Mutational series of a minibinder against spheroidene monooxygenase

Target, spheroidene monooxygenase from Flavobacteriales: MITTISFFKYSSNKFWAFTQMSEAHKYFKNNDNVKFYKLLGTGAGNGFLVPDLSTYALLAVWNSKKNAVNFLQESEHSASIRKKAKSRKDFYLKPIQTNGLWDNQNPFKEGIVKHNMNDKIAIITRGKIRLRKQIDFWLNVPKASNAIKNAKGVEFYKGIGELPFLAQATFSIWKNFEAVKSFAYDSKAHSEIIKKTRKRNWYSEDMFTRFIITNVTEKIFNE

Starting binder: MTKKERNLLFLALIAQSLLAIIDQGDDDEDIIEFAEFIFPSLFGSGKKDARAFAEFLIKKARQ

Folding the sequences together gives this model.
């Protein structure tokens, strides 16, 4: 089993890109090679409050790396992306630690691997925010988001989500596991947000998963 | 993308999110209050327009 997250960037065709949040389900919904998938928008800043209409993401869990590569490179979905997007970047991931649920399941529990000291670490966190907590949550998110963005050893950060406002997820890349541990132990802003999450009961469902990155591919289509 | 095109897509995203909340059967005033928070966050203003927009969606979704 392998996990992928893909980012598709658009300079033109942004209406088409927007429609794919609905239309692209046809490529995944009845695909026996896909165990779990999410069509995701991205955020233009702190989390996913303000949408970034130039960038969309695809999260998928595949039954094999071969099937993931074939779909991402050769499918009708891939062909449509190549015609419309400016670029794509695909991260191939294997989970090393996972807790919680995404839509009442955790597709990352199968295929847990060990990691090496110097492996780059990808992290996906997701919280489904209770309606009554939305405003309180979004007033506090900039502090937590800034803590992650500015953390020692963070190399990439993007807010992601199925729908803006209702669920907050993040994707981040860290230089190594030591950087992740240092942030988890030493960040006052991160520690304060954990305390607030427990005290204020923001989430009806949450999940976090740490991954190693086994491969990265990037293609630019209009050069 | 023009500002008008961006604003149209933001409105579409707001409608999708509000309809998902409405479908879950949440209280109308909580839905309206959420819309009143979202519009200034995306457009810089429009709290009164947010209420009207949310009320319209609630009415159409729950007829």
């Amino acid at each position: 089993m392998i996990t992928t997250i893909s980012f598709f960037k658009y300079s033109s065709n942004k209406f088409w890109a927007f429609t794919q949040m609905s239309e692209a389900h046809k490529y995944f919904k009845n695909n026996d090679n896909v165990k779990f998938y999410k069509l995701l928008g991205t955020g233009a800043g702190n989390g996913f409050l303000v949408p970034d209409l130039s960038t969309y993401a695809l999260l998928a869990v595949w039954n094999s790396k071969k099937n993931a590569v074939n779909f991402l490179q050769e499918s009708e979905h891939s062909a449509s992306i190549r015609k419309k997007a400016k670029s794509r970047k695909d991260f191939y991931l294997k989970p090393i630690q996972t807790n919680g649920l995404w839509d009442n399941q955790n597709p990352f529990k199968e295929g847990i691997v060990k990691h090496n000291m110097n492996d780059k670490i990808a992290i996906i966190t997701r919280g489904k925010i209770r309606l009554r907590k939305q405003i309180d949550f979004w007033l506090n998110v900039p502090k937590a988001s800034n803590a992650i963005k500015n953390a020692k050893g963070v190399e990439f950060y993007k807010g992601i989500g199925e729908l803006p406002f209702l669920a907050q997820a993040t994707f981040s890349i860290w230089k190594n596991f030591e950087a992740v541990k240092s942030f988890a132990y030493d960040s006052k802003a991160h520690s304060e947000i954990i305390k607030k999450t427990r005290k204020r009961n923001w989430y009806s469902e949450d999940m976090f998963t740490r991954f190693i990155i086994t491969n990265v591919t990037e293609k630019i289509f209009n050069e | 993308m023009t500002k008008k095109e961006r604003n149209l897509l933001f409105l579409a995203l707001i409608a999708q999110s509000l309809l998902a909340i409405i479908d879950q059967g949440d209280d109308d005033e909580d839905i309206i209050e959420f819309a009143e928070f979202i519009f200034p966050s995306l457009f810089g203003s429009g709290k009164k327009d947010a209420r009207a927009f949310a009320e319209f969606l609630i009415k159409k979704a729950r007829q």

All structures and binding effects were predicted by computation, and none was measured.

1. The starting binder, as the initial reference, received glycine in place of Asp26, a loop residue that lay against target Leu131. Predicted binding was essentially unchanged, and the mutation was not kept. Glycine only grazed that leucine, and binder Glu33 and Phe34 lost contact with target Ile135 and Leu131, respectively, suggesting that these contacts contributed little.

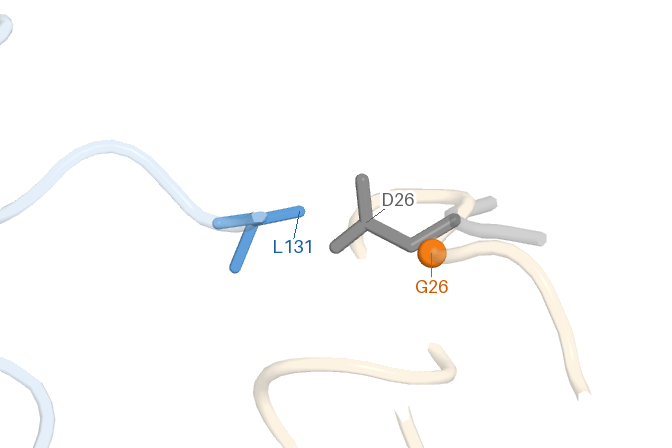
Glycine in place of binder Asp26 beside target Leu131, with the old residue in gray, the new in orange and the target in blue. Throughout, dashed lines are the polar contacts of just the one model drawn; a bond that most other predictions lack is treated as absent in the text.

2. This design carried leucine in place of both Arg6, which brushed target Leu53 from the first helix, and Phe37, which rested on target Ile135 and Trp138 from the second. Predicted binding was reduced, so the reference stood. The binder could not be placed reliably. Leucine may have covered the nonpolar patch less fully than the ring, but neither mutation was tested alone.

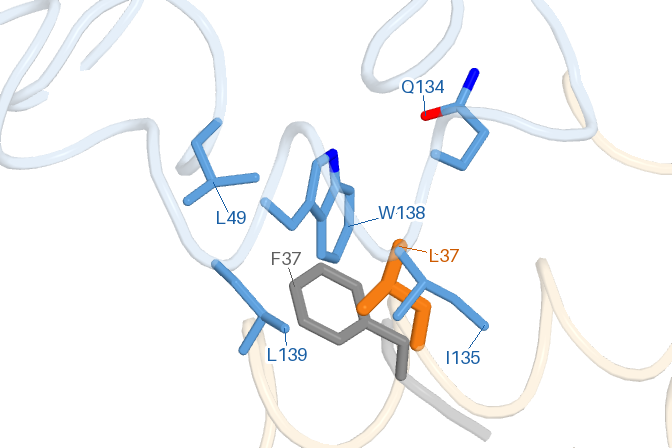
Leucine in place of binder Phe37, with target Ile135, Trp138 and Leu139.

3. The first helix received tryptophan in place of Glu5 and isoleucine in place of Gln16, which had contacted target Phe15 and Leu163, respectively. The design was expected to be a weaker binder and was set aside. No dependable binding arrangement emerged, so simply adding hydrophobicity opposite nonpolar target residues appeared insufficient.

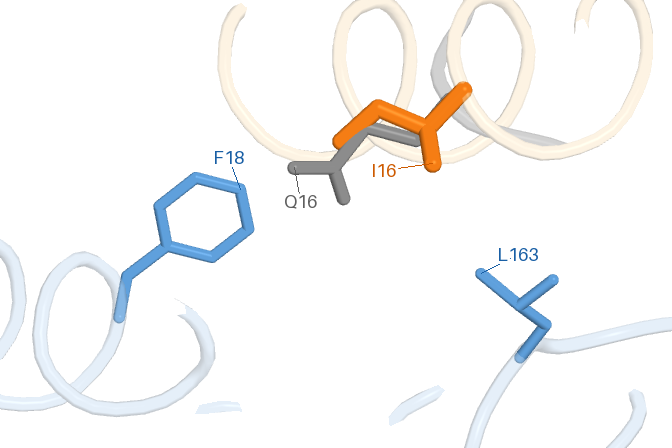
Isoleucine in place of binder Gln16, with target Phe18 and Leu163.

4. The second helix carried glutamate in place of Asp30, which skimmed target Leu131 and Arg132, and valine in place of Glu33, which met target Ile135. Predicted binding stayed about the same, and neither mutation was retained. The longer Glu30 formed a salt bridge with target Arg132 and binder Met1 reached target Leu53, while Val33 largely withdrew from target Ile135. Gains and losses may have cancelled.

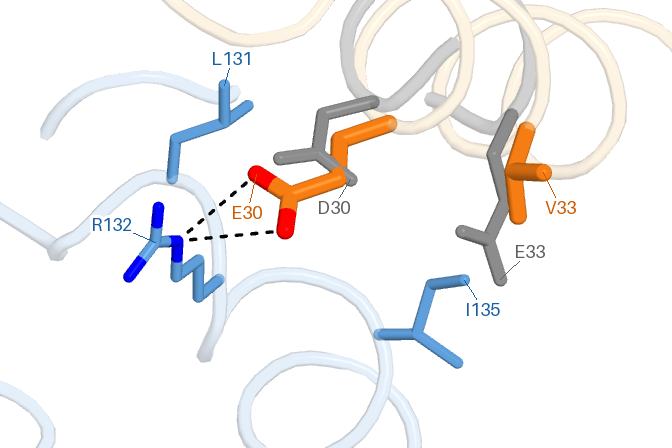
Glutamate and valine in place of binder Asp30 and Glu33, with target Leu131, Arg132 and Ile135.

5. Isoleucine was introduced in place of binder Ala20, a first-helix residue in marginal contact with target Leu163 and Leu166, along with tryptophan in place of Asp26, which adjoined target Leu131. Predicted binding was greatly reduced, and both were discarded. The modelled complex was uncertain; either larger side chain could have crowded the interface.

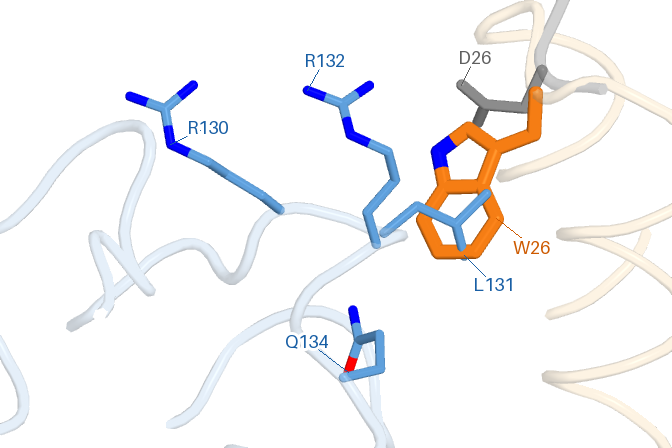
Tryptophan in place of binder Asp26, overlaid on the reference pose, with target Arg130, Leu131, Arg132 and Gln134.

6. The binder received tryptophan in place of the terminal Met1, which touched target Lys14, and valine in place of Asp30, at the fringe of target Leu131 and Arg132. The pair was expected to reduce affinity sharply and was dropped. Without a reliable pose, contacts could not explain the loss.

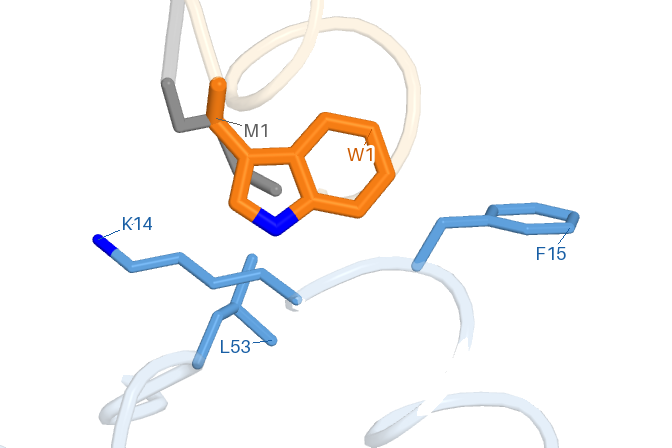
Tryptophan in place of binder Met1, with target Lys14, Phe15 and Leu53.

7. Tyrosine in place of binder Asp30, near target Leu131 and Arg132, was combined with leucine in place of Phe37, which covered target Ile135 and Trp138. Predicted binding was about level with the reference, which was retained. Tyr30 hydrogen-bonded to the target backbone at Leu131, Arg132 and Gln134, and binder Asp26 gained a salt bridge to target Arg132, but Leu37 made only glancing contacts. The new bonds may have offset the lost aromatic packing.

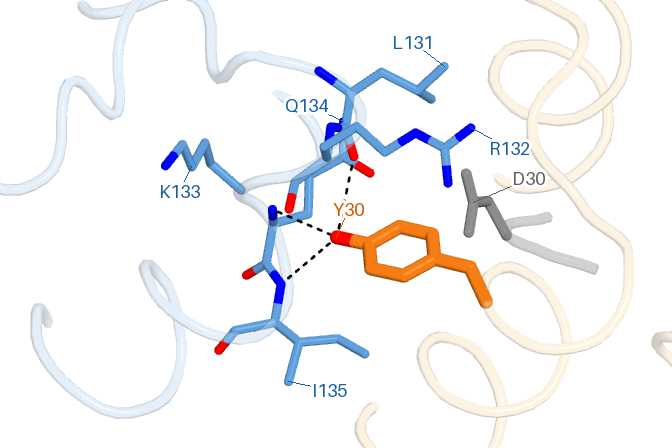
Tyrosine in place of binder Asp30, with target residues Leu131 through Ile135.

8. The sole mutation was methionine in place of Leu13, which sat in the first helix against target Phe18, Pro51 and Pro164. Predicted binding was improved, and this design became the reference. Met13 kept those partners and added target Leu53 and Tyr56, while binder Leu8 and Leu9 gained target Phe15 and Lys14, respectively. The longer, flexible side chain probably reached further into this hydrophobic site.

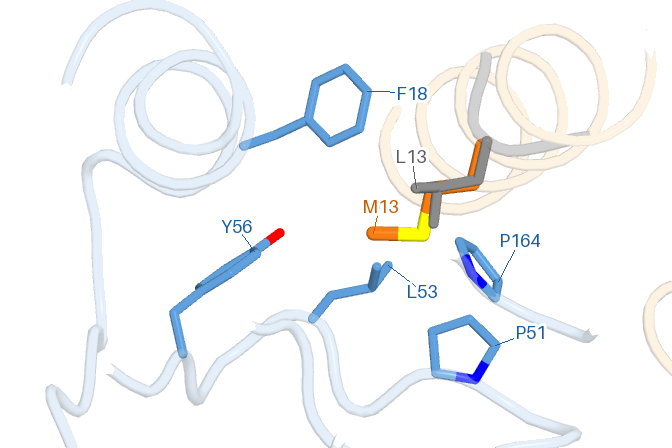
Methionine in place of binder Leu13, with target Phe18, Pro51, Leu53, Tyr56 and Pro164.

9. Valine was put in place of binder Met13, which spanned target Phe18, Pro51, Leu53, Tyr56 and Pro164. The mutation was expected to reduce affinity, so methionine stayed. Valine picked up target Phe165 but lost Pro51, Leu53 and Tyr56, suggesting that a short side chain branched near the backbone filled the site poorly.

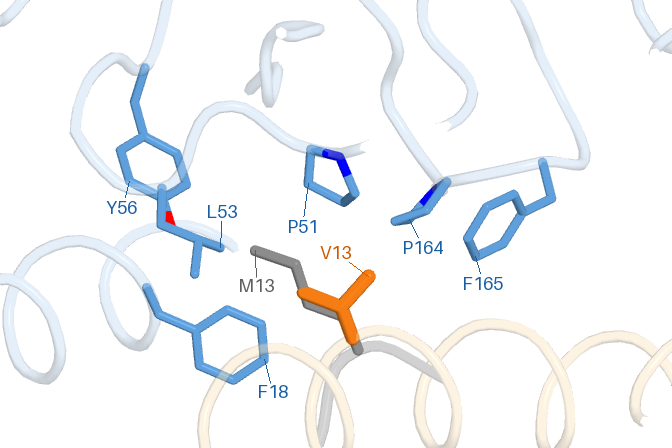
Valine in place of binder Met13, with target Phe18, Pro51, Leu53, Tyr56, Pro164 and Phe165.

10. The first helix carried arginine in place of Leu9, which nestled among target Lys14, Phe15, Phe18 and Leu53. A much weaker binder was predicted, and the reference stood. No trustworthy pose was obtained. A positive charge was probably ill suited to a nonpolar site bordered by lysine.

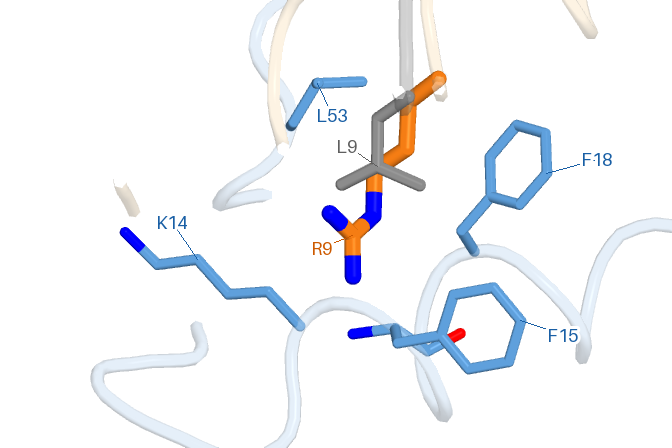
Arginine in place of binder Leu9, with target Lys14, Phe15, Phe18 and Leu53.

11. Methionine was tried in place of binder Leu9, within the same cluster around target Phe15 and Phe18. Predicted binding was reduced, and leucine was kept. Methionine preserved all of leucine's partners, although binder Leu8 lost target Phe15. The contacts explained little; leucine may have fitted more snugly with less flexibility to give up.

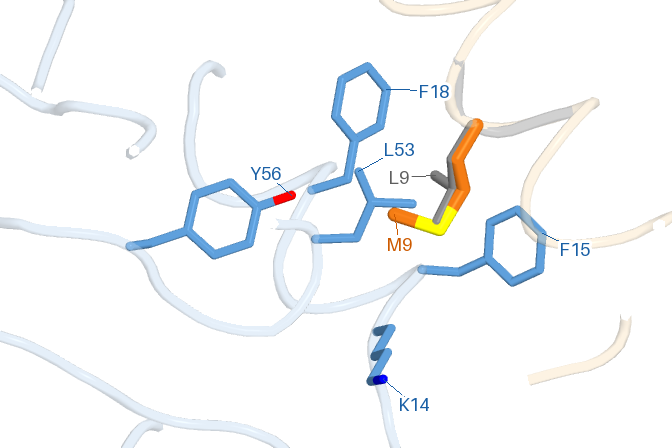
Methionine in place of binder Leu9, with target Lys14, Phe15, Phe18, Leu53 and Tyr56.

12. This design had tryptophan in place of Leu9, which faced target Lys14, Phe15, Phe18 and Leu53. It was expected to be a far weaker binder and was not adopted. Its position on the target was unresolved. The indole ring was probably too bulky, consistent with a site sensitive to shape as well as hydrophobicity.

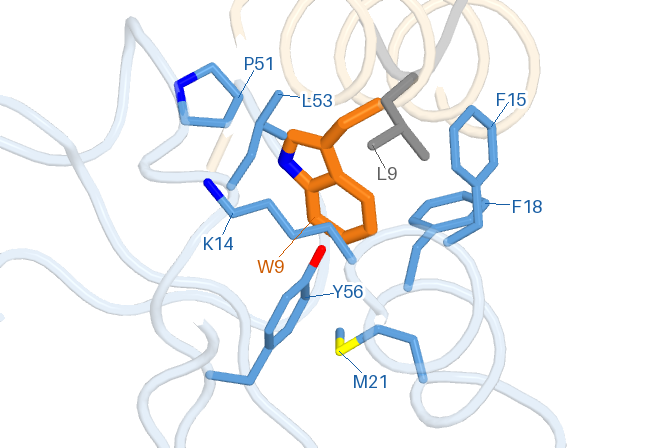
Tryptophan in place of binder Leu9, overlaid on the reference pose, with target residues including Phe15, Phe18 and Leu53.

13. Tyrosine in place of Ile21, which met target Leu131 and Leu166 from the first helix, accompanied leucine in place of Ile38, which met target Phe165 from the second. The pair was expected to enhance affinity, and the design became the reference. Tyr21 retained both leucine contacts and hydrogen-bonded to target Gln134 and the backbone of target Ile129 and Phe165, while Leu38 added target Trp138. Binder Gln24 gained a hydrogen bond to target Lys128, and binder Ser17 lost one to the target Pro164 backbone. Polar anchoring by tyrosine and broader packing by leucine could both have helped, but their effects were not separated.

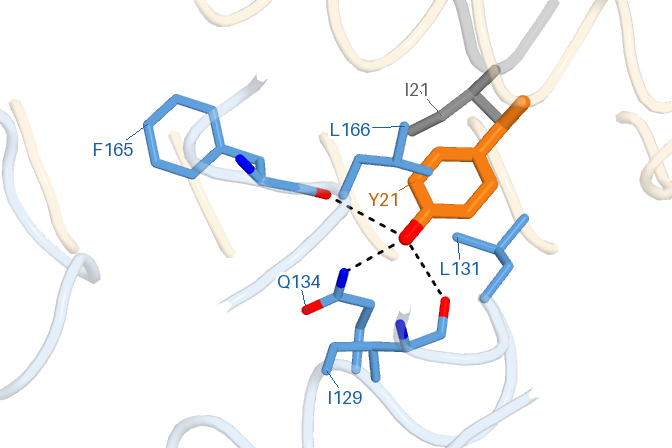
Tyrosine in place of binder Ile21, with target Ile129, Leu131, Gln134, Phe165 and Leu166.

14. The binder received arginine in place of Met1, next to target Lys14, and glutamate in place of Phe37, which now lay across target Ile135, Trp138 and Leu139. Predicted binding was strongly reduced, and neither mutation was kept. Arg1 made no stable contact, Glu37 held only target Ile135, and binder Tyr21 lost its bond to target Ile129. A carboxylate on the hydrophobic patch was a plausible cause, as was repulsion between arginine and the target lysine.

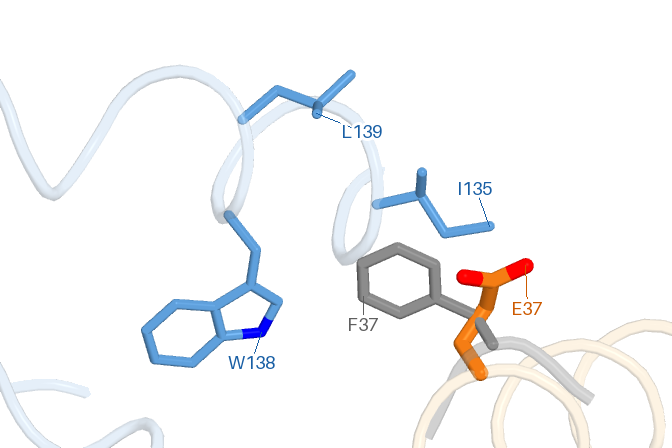
Glutamate in place of binder Phe37, with target Ile135, Trp138 and Leu139.

15. The first helix carried leucine in place of Met13, then touching target Phe18, Pro51, Leu53 and Pro164, and valine in place of Ile14, which touched target Phe165. Predicted binding was improved, making this design the reference. Leu13 gave up target Leu53, Val14 kept its partner, and binder Ala20 gained target Leu166. Because methionine had been preferred in design 8, the smaller valine or the intervening mutations may have altered how the helix settled, though no design isolated this.

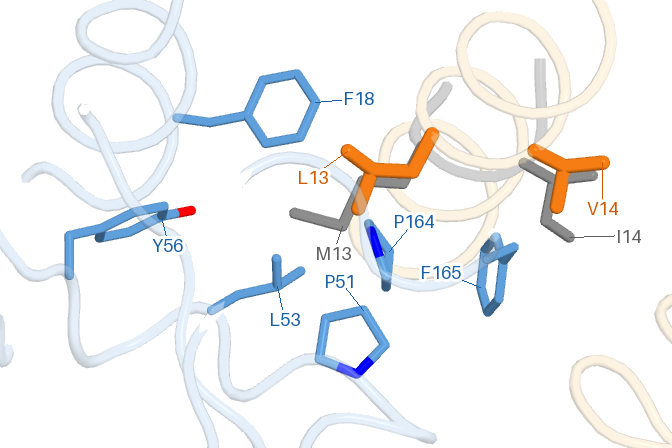
Leucine and valine in place of binder Met13 and Ile14, with target Phe18, Pro51, Leu53, Pro164 and Phe165.

16. Isoleucine in place of binder Leu13, which contacted target Phe18, Pro51 and Pro164, was paired with threonine in place of Ile31, a second-helix neighbour of target Leu131. Predicted affinity fell steeply, and the reference was kept. Ile13 added target Phe165 as binder Val14 lost it, and Thr31 scarcely reached target Leu131. The hydrogen bond to target Lys128 and a salt bridge from binder Asp30 to target Arg132 also disappeared. Branching near the backbone at position 13, as with valine, or lost packing at position 31 may have been responsible.

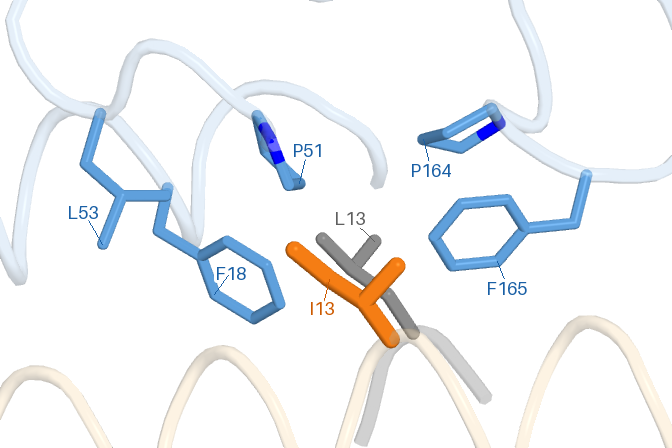
Isoleucine in place of binder Leu13, with target Phe18, Pro51, Leu53, Pro164 and Phe165.

17. This design had methionine in place of Gln16 and aspartate in place of Glu33, which leaned on target Leu163 and Ile135, respectively. It was expected to be a weaker binder and was set aside. Met16 found no new partner, and the shorter Asp33 nearly lost its own. Binder Phe37 parted from target Leu139, and binder Leu38 and Ser41 from target Trp138, suggesting that the second helix had loosened.

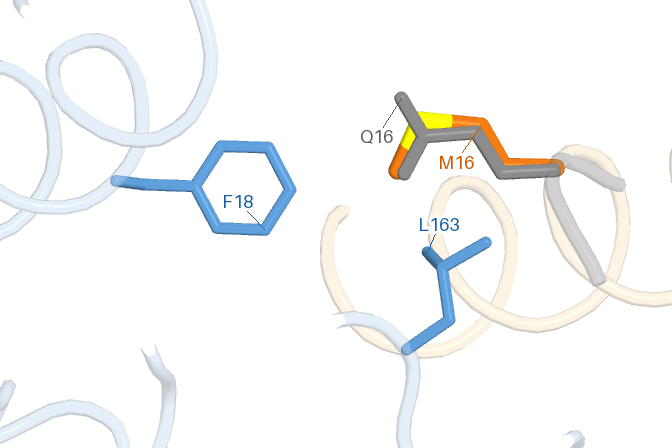
Methionine in place of binder Gln16, with target Phe18 and Leu163.

18. The binder received glutamate in place of Leu9, set among target Phe15, Phe18 and Leu53, and leucine in place of Tyr21, which hydrogen-bonded to target Ile129, Gln134 and Phe165. Predicted binding was greatly reduced, and both mutations were discarded. The complex could not be modelled with confidence. Burying a charge and removing the tyrosine hydroxyl could each have contributed.

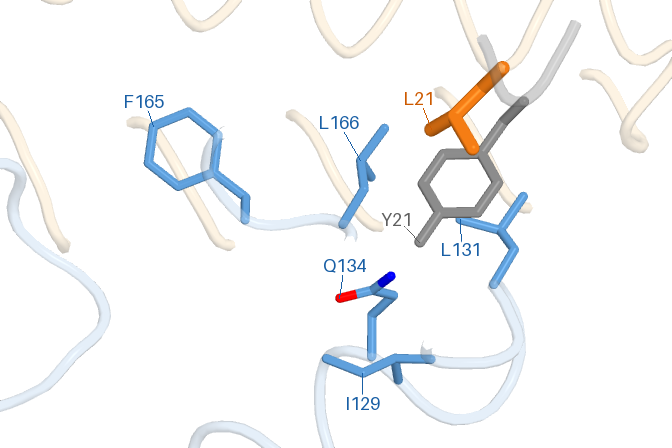
Leucine in place of binder Tyr21, with target Ile129, Leu131, Gln134, Phe165 and Leu166.

Design 15 was the best overall and was expected to be a far stronger binder than the start. It carried valine in place of Ile14, tyrosine in place of Ile21 and leucine in place of Ile38.

Final binder: MTKKERNLLFLALVAQSLLAYIDQGDDDEDIIEFAEFLFPSLFGSGKKDARAFAEFLIKKARQ

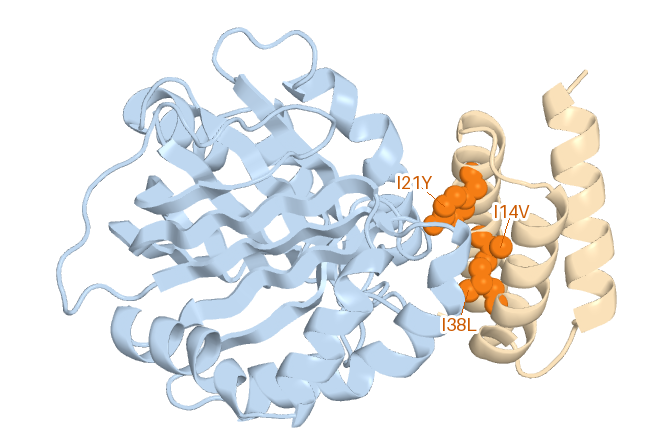
The final complex, with the target in pale blue, the binder in pale orange and side chains that differ from the start as orange spheres.

The predictions favored a closely fitted hydrophobic face on two binder helices. On the first, leucine suited position 9, against target Phe15, Phe18 and Leu53, and leucine or methionine suited position 13, against target Phe18, Pro51 and Pro164. Binder Phe10 covered target Val50, Pro51 and Leu53, and a compact valine at position 14 met target Phe165. Tyrosine at position 21, which combined packing with hydrogen bonds to the target backbone, was favored together with leucine at position 38. On the second helix, that leucine and the aromatic Phe34 and Phe37 covered the target surface around Leu131, Ile135, Trp138 and Phe165.

The predictions disfavored charge, bulk or extra flexibility at binder position 9, and valine at position 13. Evidence from paired mutations, and therefore less certain, also argued against isoleucine at position 13, charge at position 37, loss of Tyr21 and larger side chains at positions 20 and 26. Designs that added polar contacts around target Arg132 brought no net predicted gain.